# Reading an antibody's interface with a PilZ domain

The target was a PilZ domain-containing protein from Pseudovibrio: MSESDSATETSERRRVRRRRTLKEGRIVFASQSMVFDCVIRDLSDFGARLKMETTIDIPDEFTLYLVHLRQRVQTEVRWRTADTLGVEFVGEKETVSSLMKI

The starting binder was an antibody Fv, with heavy and light variable domains: VH: QVQLVESGGGVVRPGRSLRLSCAASGFTLSKHAMNWVRQAPGKGLEWVAYISAHGSFKYYRDSVKGRFTISRDDSKNTLYLQMNSLRTEDTAVYYCARFGFPSSPSGEQHRVIDVWGLGTTVTVSS VL: DIVMTQSPLSLSVTPGEPASISCRSSQSLDEFFGFRSVDWYLQKPGHSPQLLIYLASNRASGVPDRFSGSGSGTEYTLKISRVEAEDVGVYYCMQYRLGKATFGQGTKLEIK

Folding the sequences together gives this model.
């Protein structure tokens, strides 16, 4: 039975693409003893906009793991709100062979 | 009440060393990234060096790399600039400058150089 | 590195008249998700620099509302709606990336 896959797939692809643009991030600091989850709302070669429940306990410097890319990068906070960080990348992104060892 | 006071400037011959200090008061230095910025006589502002709040990241103007070292001692609330192999073009007033996070009207906190020291004069001449 | 170019480098203004200072960057500064990363400083004669405008358009604490900033991309402007004698000094635009700050050459404002 071939469903109307084109229309259904298009709707599902739009829904899936929106979920794929909400990329999982991990904020790591204090020699890997502190880990916070975030959503990567925007990503560029130079920085990211990160969304989370609160920014209160997040320092101005940390390692960001780009989970779906299997990469990490050092960051410095450029601006913050109660639930959002704008960060600048320090150096190059690194490929990470063991992302889940945080 | 927030204040930065530089010291350690002086007159020295080329090739000599000086160590500048910047004493912070009215705030906790360890929460702030810091800068040295200089101004040659009659000239504009020129960034020299940066150190992050935790000290993990240090950046230098190309013309001072390998000669100058920025450091901090947060237990003394003090920023330092070690200047080795001084040249006549290093002659300037040296300011320390703090990165703060002032709040915008919408409540966003943006990283900006918000506090400058009084300056200390370094003269390098033969 | 990014170059910041100011114009004019010198400005002589009759008290009560407006003034405008331009700052152009060698690369676009919009990359931080709509935040303009240009700050303005005033150095009054004999004094240290002081923050005037941050993030292109926000006035620092204590800065009169006759000062305003605007711009995006590579073009940024500081305006003074009515110049007063206390506004004399050198104005600098500045941007930074990874803590590496770059300043414009400065614009000297004088009263004529």

The site lay mostly on the target's β-strands. The heavy chain faced acidic E61 and E76 and ran alongside R78, W79 and R80, while the light chain met R78, E88 and a patch from D42 to R49. Binder residues are labelled heavy or light here, and unlabelled residues are the target's. Numbering is sequential along each chain, not an antibody scheme.

All structures and binding outcomes here were computed, not measured. Each mutant was built on the best design so far, called the reference, and compared with it.

## The heavy chain at E61 and E76

Introducing heavy Y50→P, S52→Y and Q109→S gave a steep decline in predicted binding. Proline lost heavy Y50's hydrogen bond and packing with E76. The new tyrosine at heavy 52 bonded to E76 and lay against E61 and V90, but gave up serine's hydrogen bond to E61. Heavy 109 kept its backbone bond to R80. That suggested trouble in CDR-H2, though no single substitution could be blamed.

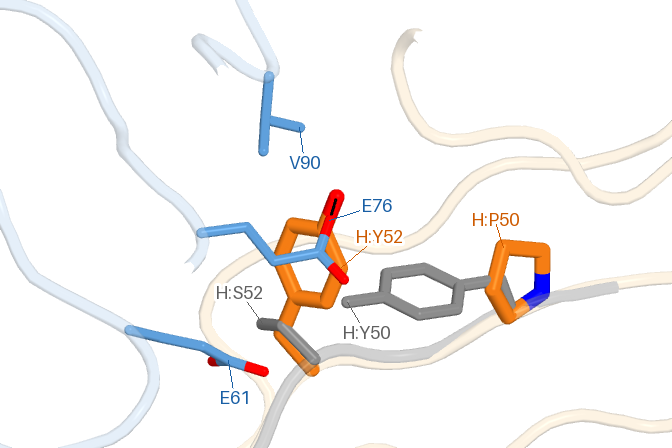
Heavy S52→Y and Y50→P near E61, E76 and V90, with old side chains in gray, new ones in orange and target residues in blue. Each close-up shows one of several predicted models, with close polar atoms joined by dashes; only those that persist from model to model count as bonds in the text.

Benchmarked against the reference, still the starting design, the heavy R111→G mutant ranked far lower for predicted binding. This CDR-H3 arginine had formed a salt bridge with E76, rested against R78 and paired with its backbone. Glycine has no side chain to offer the acid and may have loosened the loop, but its placement was too uncertain to read new contacts.

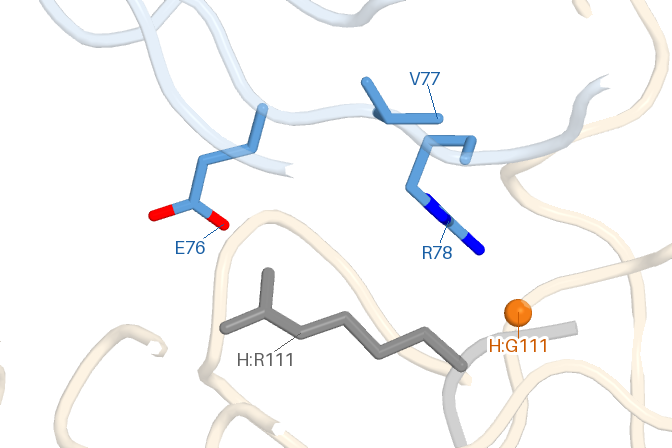
Heavy R111→G beside target E76, V77 and R78.

Swapping in heavy S52→I left a weaker predicted binder. Isoleucine touched E61 but could not hydrogen-bond to it as serine had. Covering a carboxylate with hydrocarbon while removing its polar partner was the likely cost.

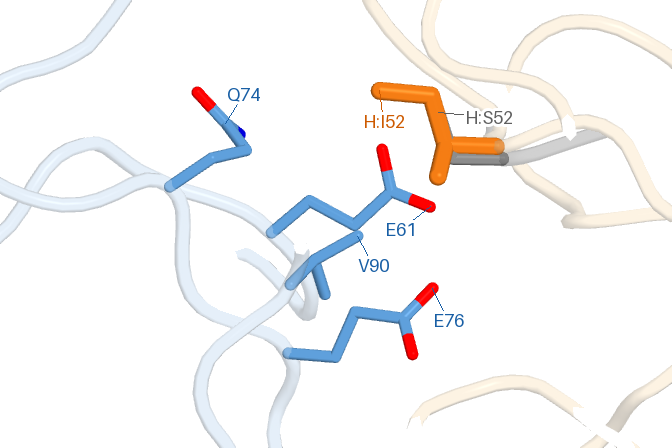
Heavy S52→I with target E61, Q74, E76 and V90.

## Around the R78 strand

The takeaway for light F35→I, S37→T and R97→L was that predicted binding deteriorated. In CDR-L1, isoleucine kept phenylalanine's contact with W79 and added R78, but threonine lost serine's hydrogen bond to R78. Light 97 only grazed the target either way. The missing bond was one plausible cause.

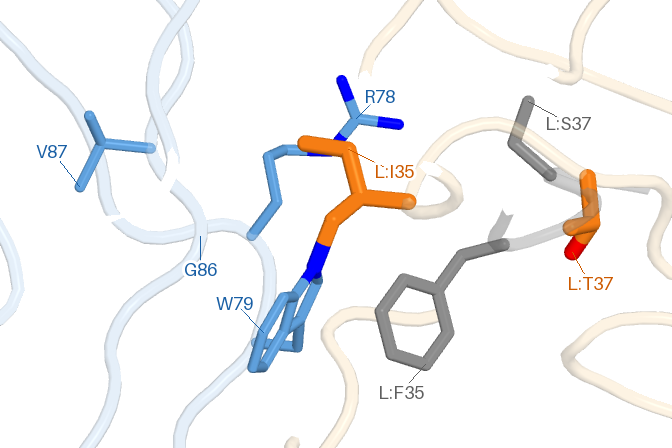
Light F35→I and S37→T near target R78, W79, G86 and V87.

With heavy F57→H, light F32→A and light F35→L, the binder was predicted to grip the target better. Histidine gave up contacts with E61 and Q74, stayed against E76 and V90, and added a hydrogen bond to E76. Alanine dropped light F32's contact with E88. Leucine traded W79 for G47, R78 and G86, with a backbone hydrogen bond to R78.

Nearby, light F33 gained contact with L43 and a backbone bond to W79, and heavy S56 bonded to E61. Shedding two rings may have let CDR-L1 settle closer, but the credit belonged to the trio, which was carried forward as the new reference.

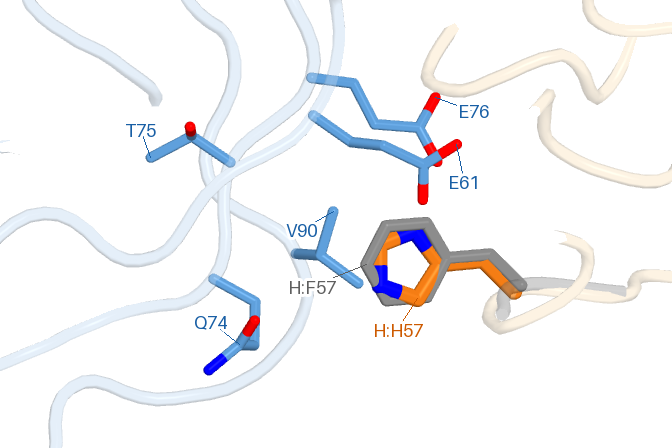
Heavy F57→H among target E61, Q74, T75, E76 and V90.

Introducing light L35→Q, S37→E and R97→L brought a large drop in predicted binding. Glutamate gained a salt bridge to R78, but glutamine lost the packing at light 35, and light 97 lost the contacts it had been making with F46. The pose shifted, drawing light F33 off D42, L43 and A48 and putting heavy R111 near the like charge of R78. One new salt bridge apparently could not pay for all that.

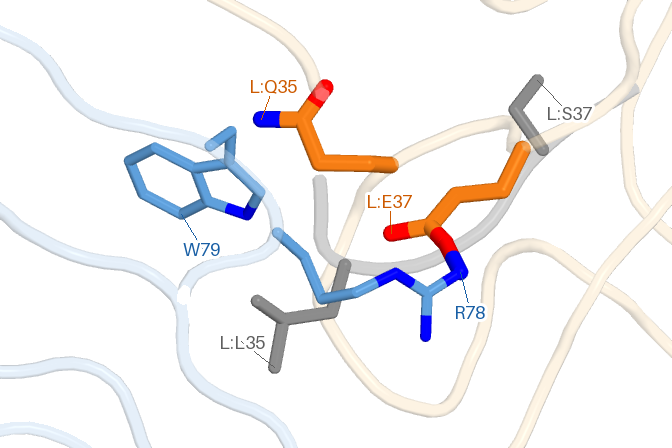
Light L35→Q and S37→E beside target R78 and W79.

Set against the reference, the light Y96→M mutant ranked about equally for predicted binding and was not kept. The CDR-L3 tyrosine had leaned on R78 and hydrogen-bonded to it, whereas methionine hardly reached it. The contacts did not explain why this cost so little.

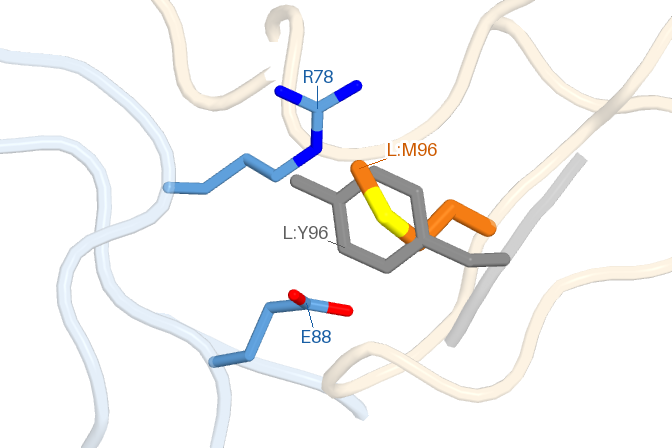
Light Y96→M with target R78 and E88.

## The heavy loops, from D60 to R80

Swapping in heavy F101→P made for a much weaker predicted binder. Phenylalanine had covered D60 and V77, while proline found no lasting contact. Further along CDR-H3, heavy E108, Q109 and H110 lost contacts with T81, R80 and W79, respectively. Proline's constrained backbone may have reshaped the loop, outweighing new CDR-H2 contacts with Q74 and V90.

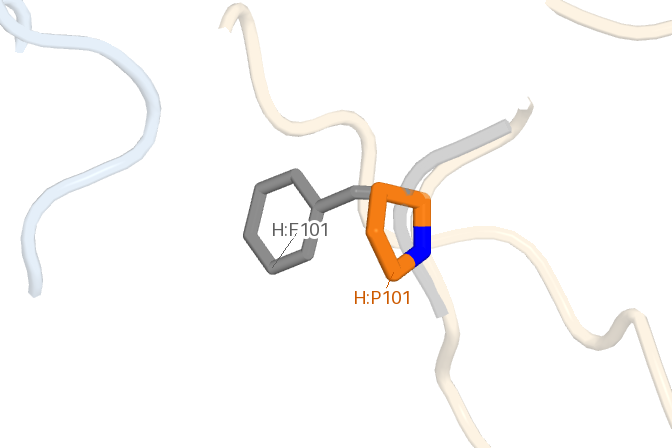
Heavy F101→P, with no target residue close enough to draw.

For heavy S52→N, the takeaway was that predicted binding improved. Asparagine kept the hydrogen bond to E61 and also packed against it, where isoleucine had offered packing alone. Heavy S56 lost its bond to E61 and heavy H57 exchanged E76 for Q74, yet the longer polar side chain seemed worth the trade. This mutant became the reference.

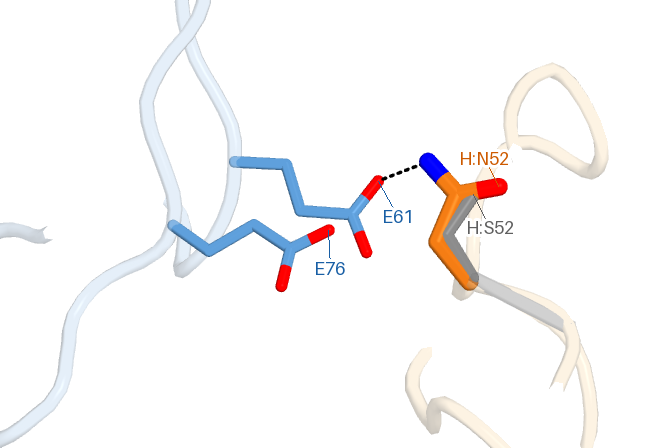
Heavy S52→N beside target E61 and E76.

With heavy H110→Y, light E31→D and light Y96→M, the modelled grip was worse. Heavy 110 still touched W79, and light 31 still touched F46. Methionine again lost the bonds to R78, and light F33 slipped off R49. Since light Y96→M had been tolerated on the previous reference, its companions or the combination were likelier causes.

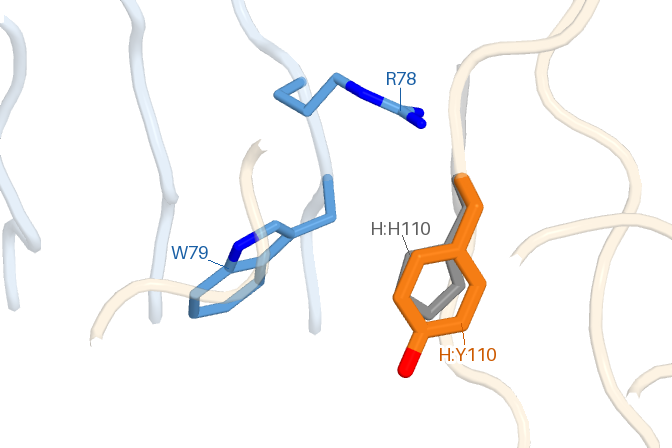
Heavy H110→Y near target R78 and W79.

Introducing heavy H54→R, Q109→Y and H110→Y produced a sharp decline in predicted binding, which the contacts did little to explain. Arginine made a salt bridge to E61 and a hydrogen bond to Q74, both tyrosines preserved the existing contacts with R80 and W79, and light L98 lost touch with V90. Heavy H110→Y had now appeared in two setbacks, though never alone.

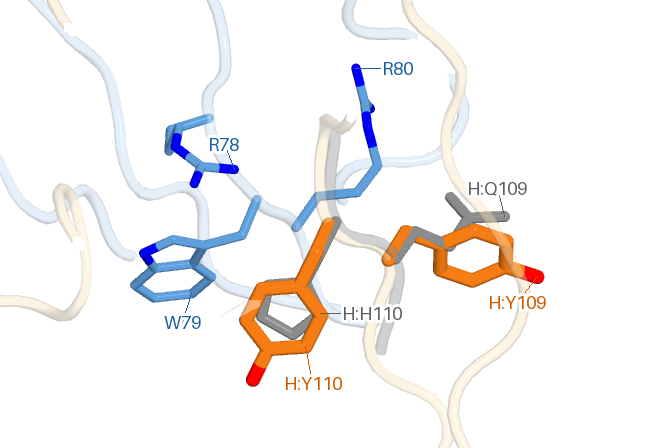
Heavy Q109→Y and H110→Y along target R78, W79 and R80.

## The flanks: CDR-L1 and CDR-H2

Compared with the reference, the mutant carrying light L35→E, R36→D and L98→K ranked lower for predicted binding. Glutamate abandoned leucine's seat on G47, R78, G86 and V87, and aspartate lost a faint contact with R78. Lysine kept the backbone bond to E88 but not the packing on E88 and V90. Light F33 also lost its hold on L43 and W79. Charged side chains seemed poor replacements for these leucines, even with opposite charges nearby.

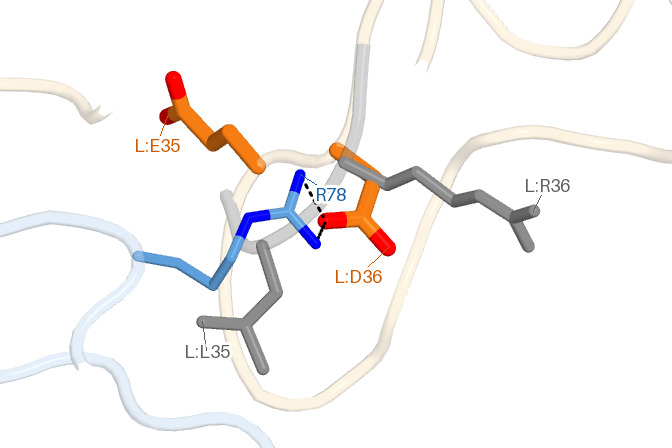
Light L35→E and R36→D near target R78.

Swapping in heavy A53→H left the binder weaker in the prediction. Histidine retained alanine's backbone bond to E61 and added a further hydrogen bond and packing there. Those gains did not account for the decline, though the larger ring may have strained the loop.

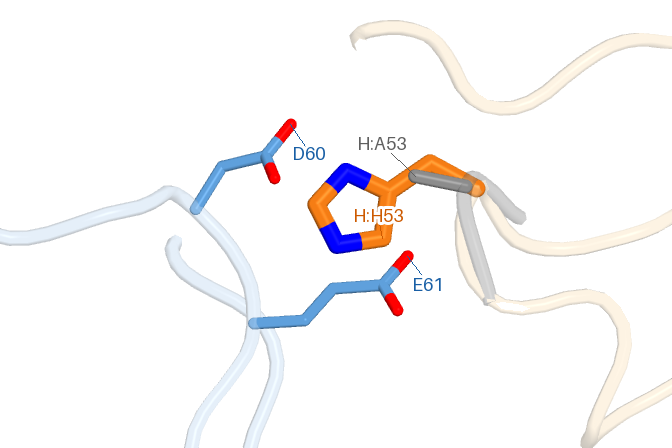
Heavy A53→H beside target D60 and E61.

The upshot for light E31→D, F33→G and Y96→M was that predicted binding deteriorated. The light F33 ring had spread across D42, L43, S44, G47, A48 and R49, whereas glycine kept only the backbone bond to W79. Aspartate lost F46, and methionine touched R78 without hydrogen-bonding. Removing the ring was the most plausible cause, though it was not tested alone.

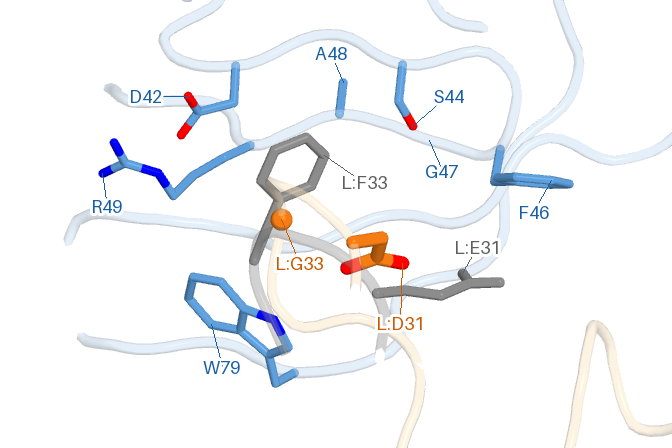
Light F33→G and E31→D with target D42, S44, F46, G47, A48, R49 and W79.

With heavy H57→Y, the predicted grip stayed about the same. Both rings rested on Q74 and V90, suggesting that either could fill the spot. A new salt bridge from light R97 to E88 brought no clear benefit, and the reference kept its histidine.

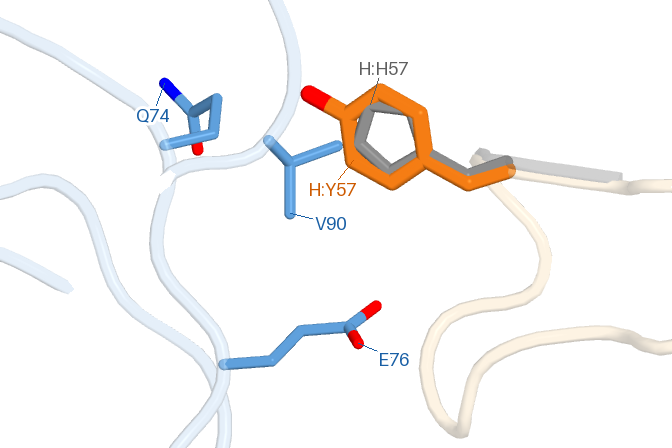
Heavy H57→Y near target Q74, E76 and V90.

Introducing heavy H54→R alone gave no real shift in predicted binding, so the reference stood. Arginine kept the backbone bond to E61, replaced histidine's other contacts there with a salt bridge, and bonded to Q74. In hindsight, the earlier steep decline probably involved the tyrosines at heavy 109 and 110.

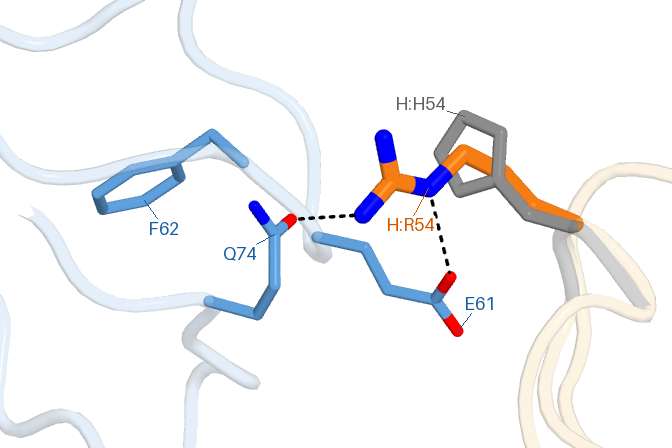
Heavy H54→R with target E61, F62 and Q74.

Benchmarked against the reference, the mutant with light D30→N, E31→R and L35→W ranked lower for predicted binding. Light 30 had no stable contact before or after, and arginine lost light E31's contact with F46. Tryptophan held on to R78 and reached W79 but left G47, G86 and V87, perhaps too bulky for leucine's seat. Heavy H57 and Q109 also lost packing on Q74 and R80, respectively.

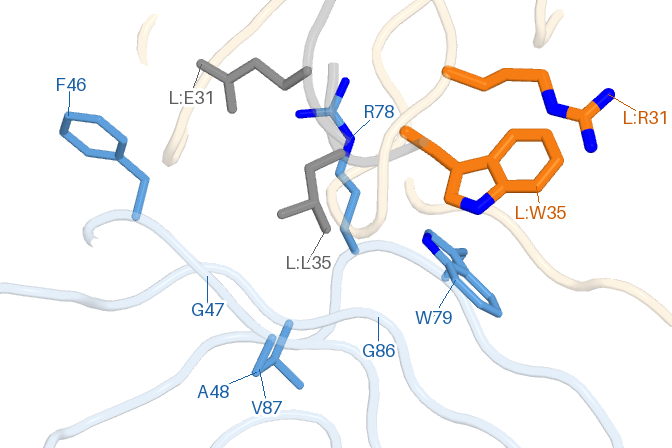
Light L35→W and E31→R among target F46, G47, A48, R78, W79, G86 and V87.

## The whole interface

The best design overall carried heavy S52→N and F57→H with light F32→A and F35→L: VH: QVQLVESGGGVVRPGRSLRLSCAASGFTLSKHAMNWVRQAPGKGLEWVAYINAHGSHKYYRDSVKGRFTISRDDSKNTLYLQMNSLRTEDTAVYYCARFGFPSSPSGEQHRVIDVWGLGTTVTVSS VL: DIVMTQSPLSLSVTPGEPASISCRSSQSLDEAFGLRSVDWYLQKPGHSPQLLIYLASNRASGVPDRFSGSGSGTEYTLKISRVEAEDVGVYYCMQYRLGKATFGQGTKLEIK

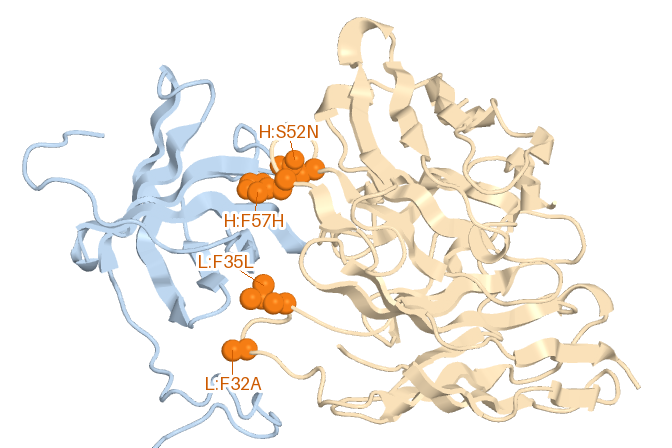
The final complex, with the target in pale blue, the binder in pale orange and side chains changed from the start as orange spheres.

On the heavy chain, the predictions favored a compact hydrogen-bond donor facing E61, with asparagine the best residue tried at heavy 52 and a small alanine beside it at heavy 53. They strongly favored keeping phenylalanine at heavy 101 over D60 and V77, and arginine at heavy 111 opposite E76. Heavy Y50 also bonded to E76, though its contribution was never isolated.

On the light chain, where most evidence came from combined substitutions, they favored an aromatic ring at light 33 across the D42 to R49 patch, leucine at light 35 against G47, R78 and G86, and leucine at light 98 on E88 and V90. Heavy 54, heavy 57 and light 96 each tolerated an alternative.

The predictions argued against proline or glycine at the anchoring positions, paired tyrosines at heavy 109 and 110, and polar or oversized residues at light 35. Although the site was rich in charge, no mutant that added a salt bridge improved predicted binding. Close packing and well-placed hydrogen bonds appeared to count for more.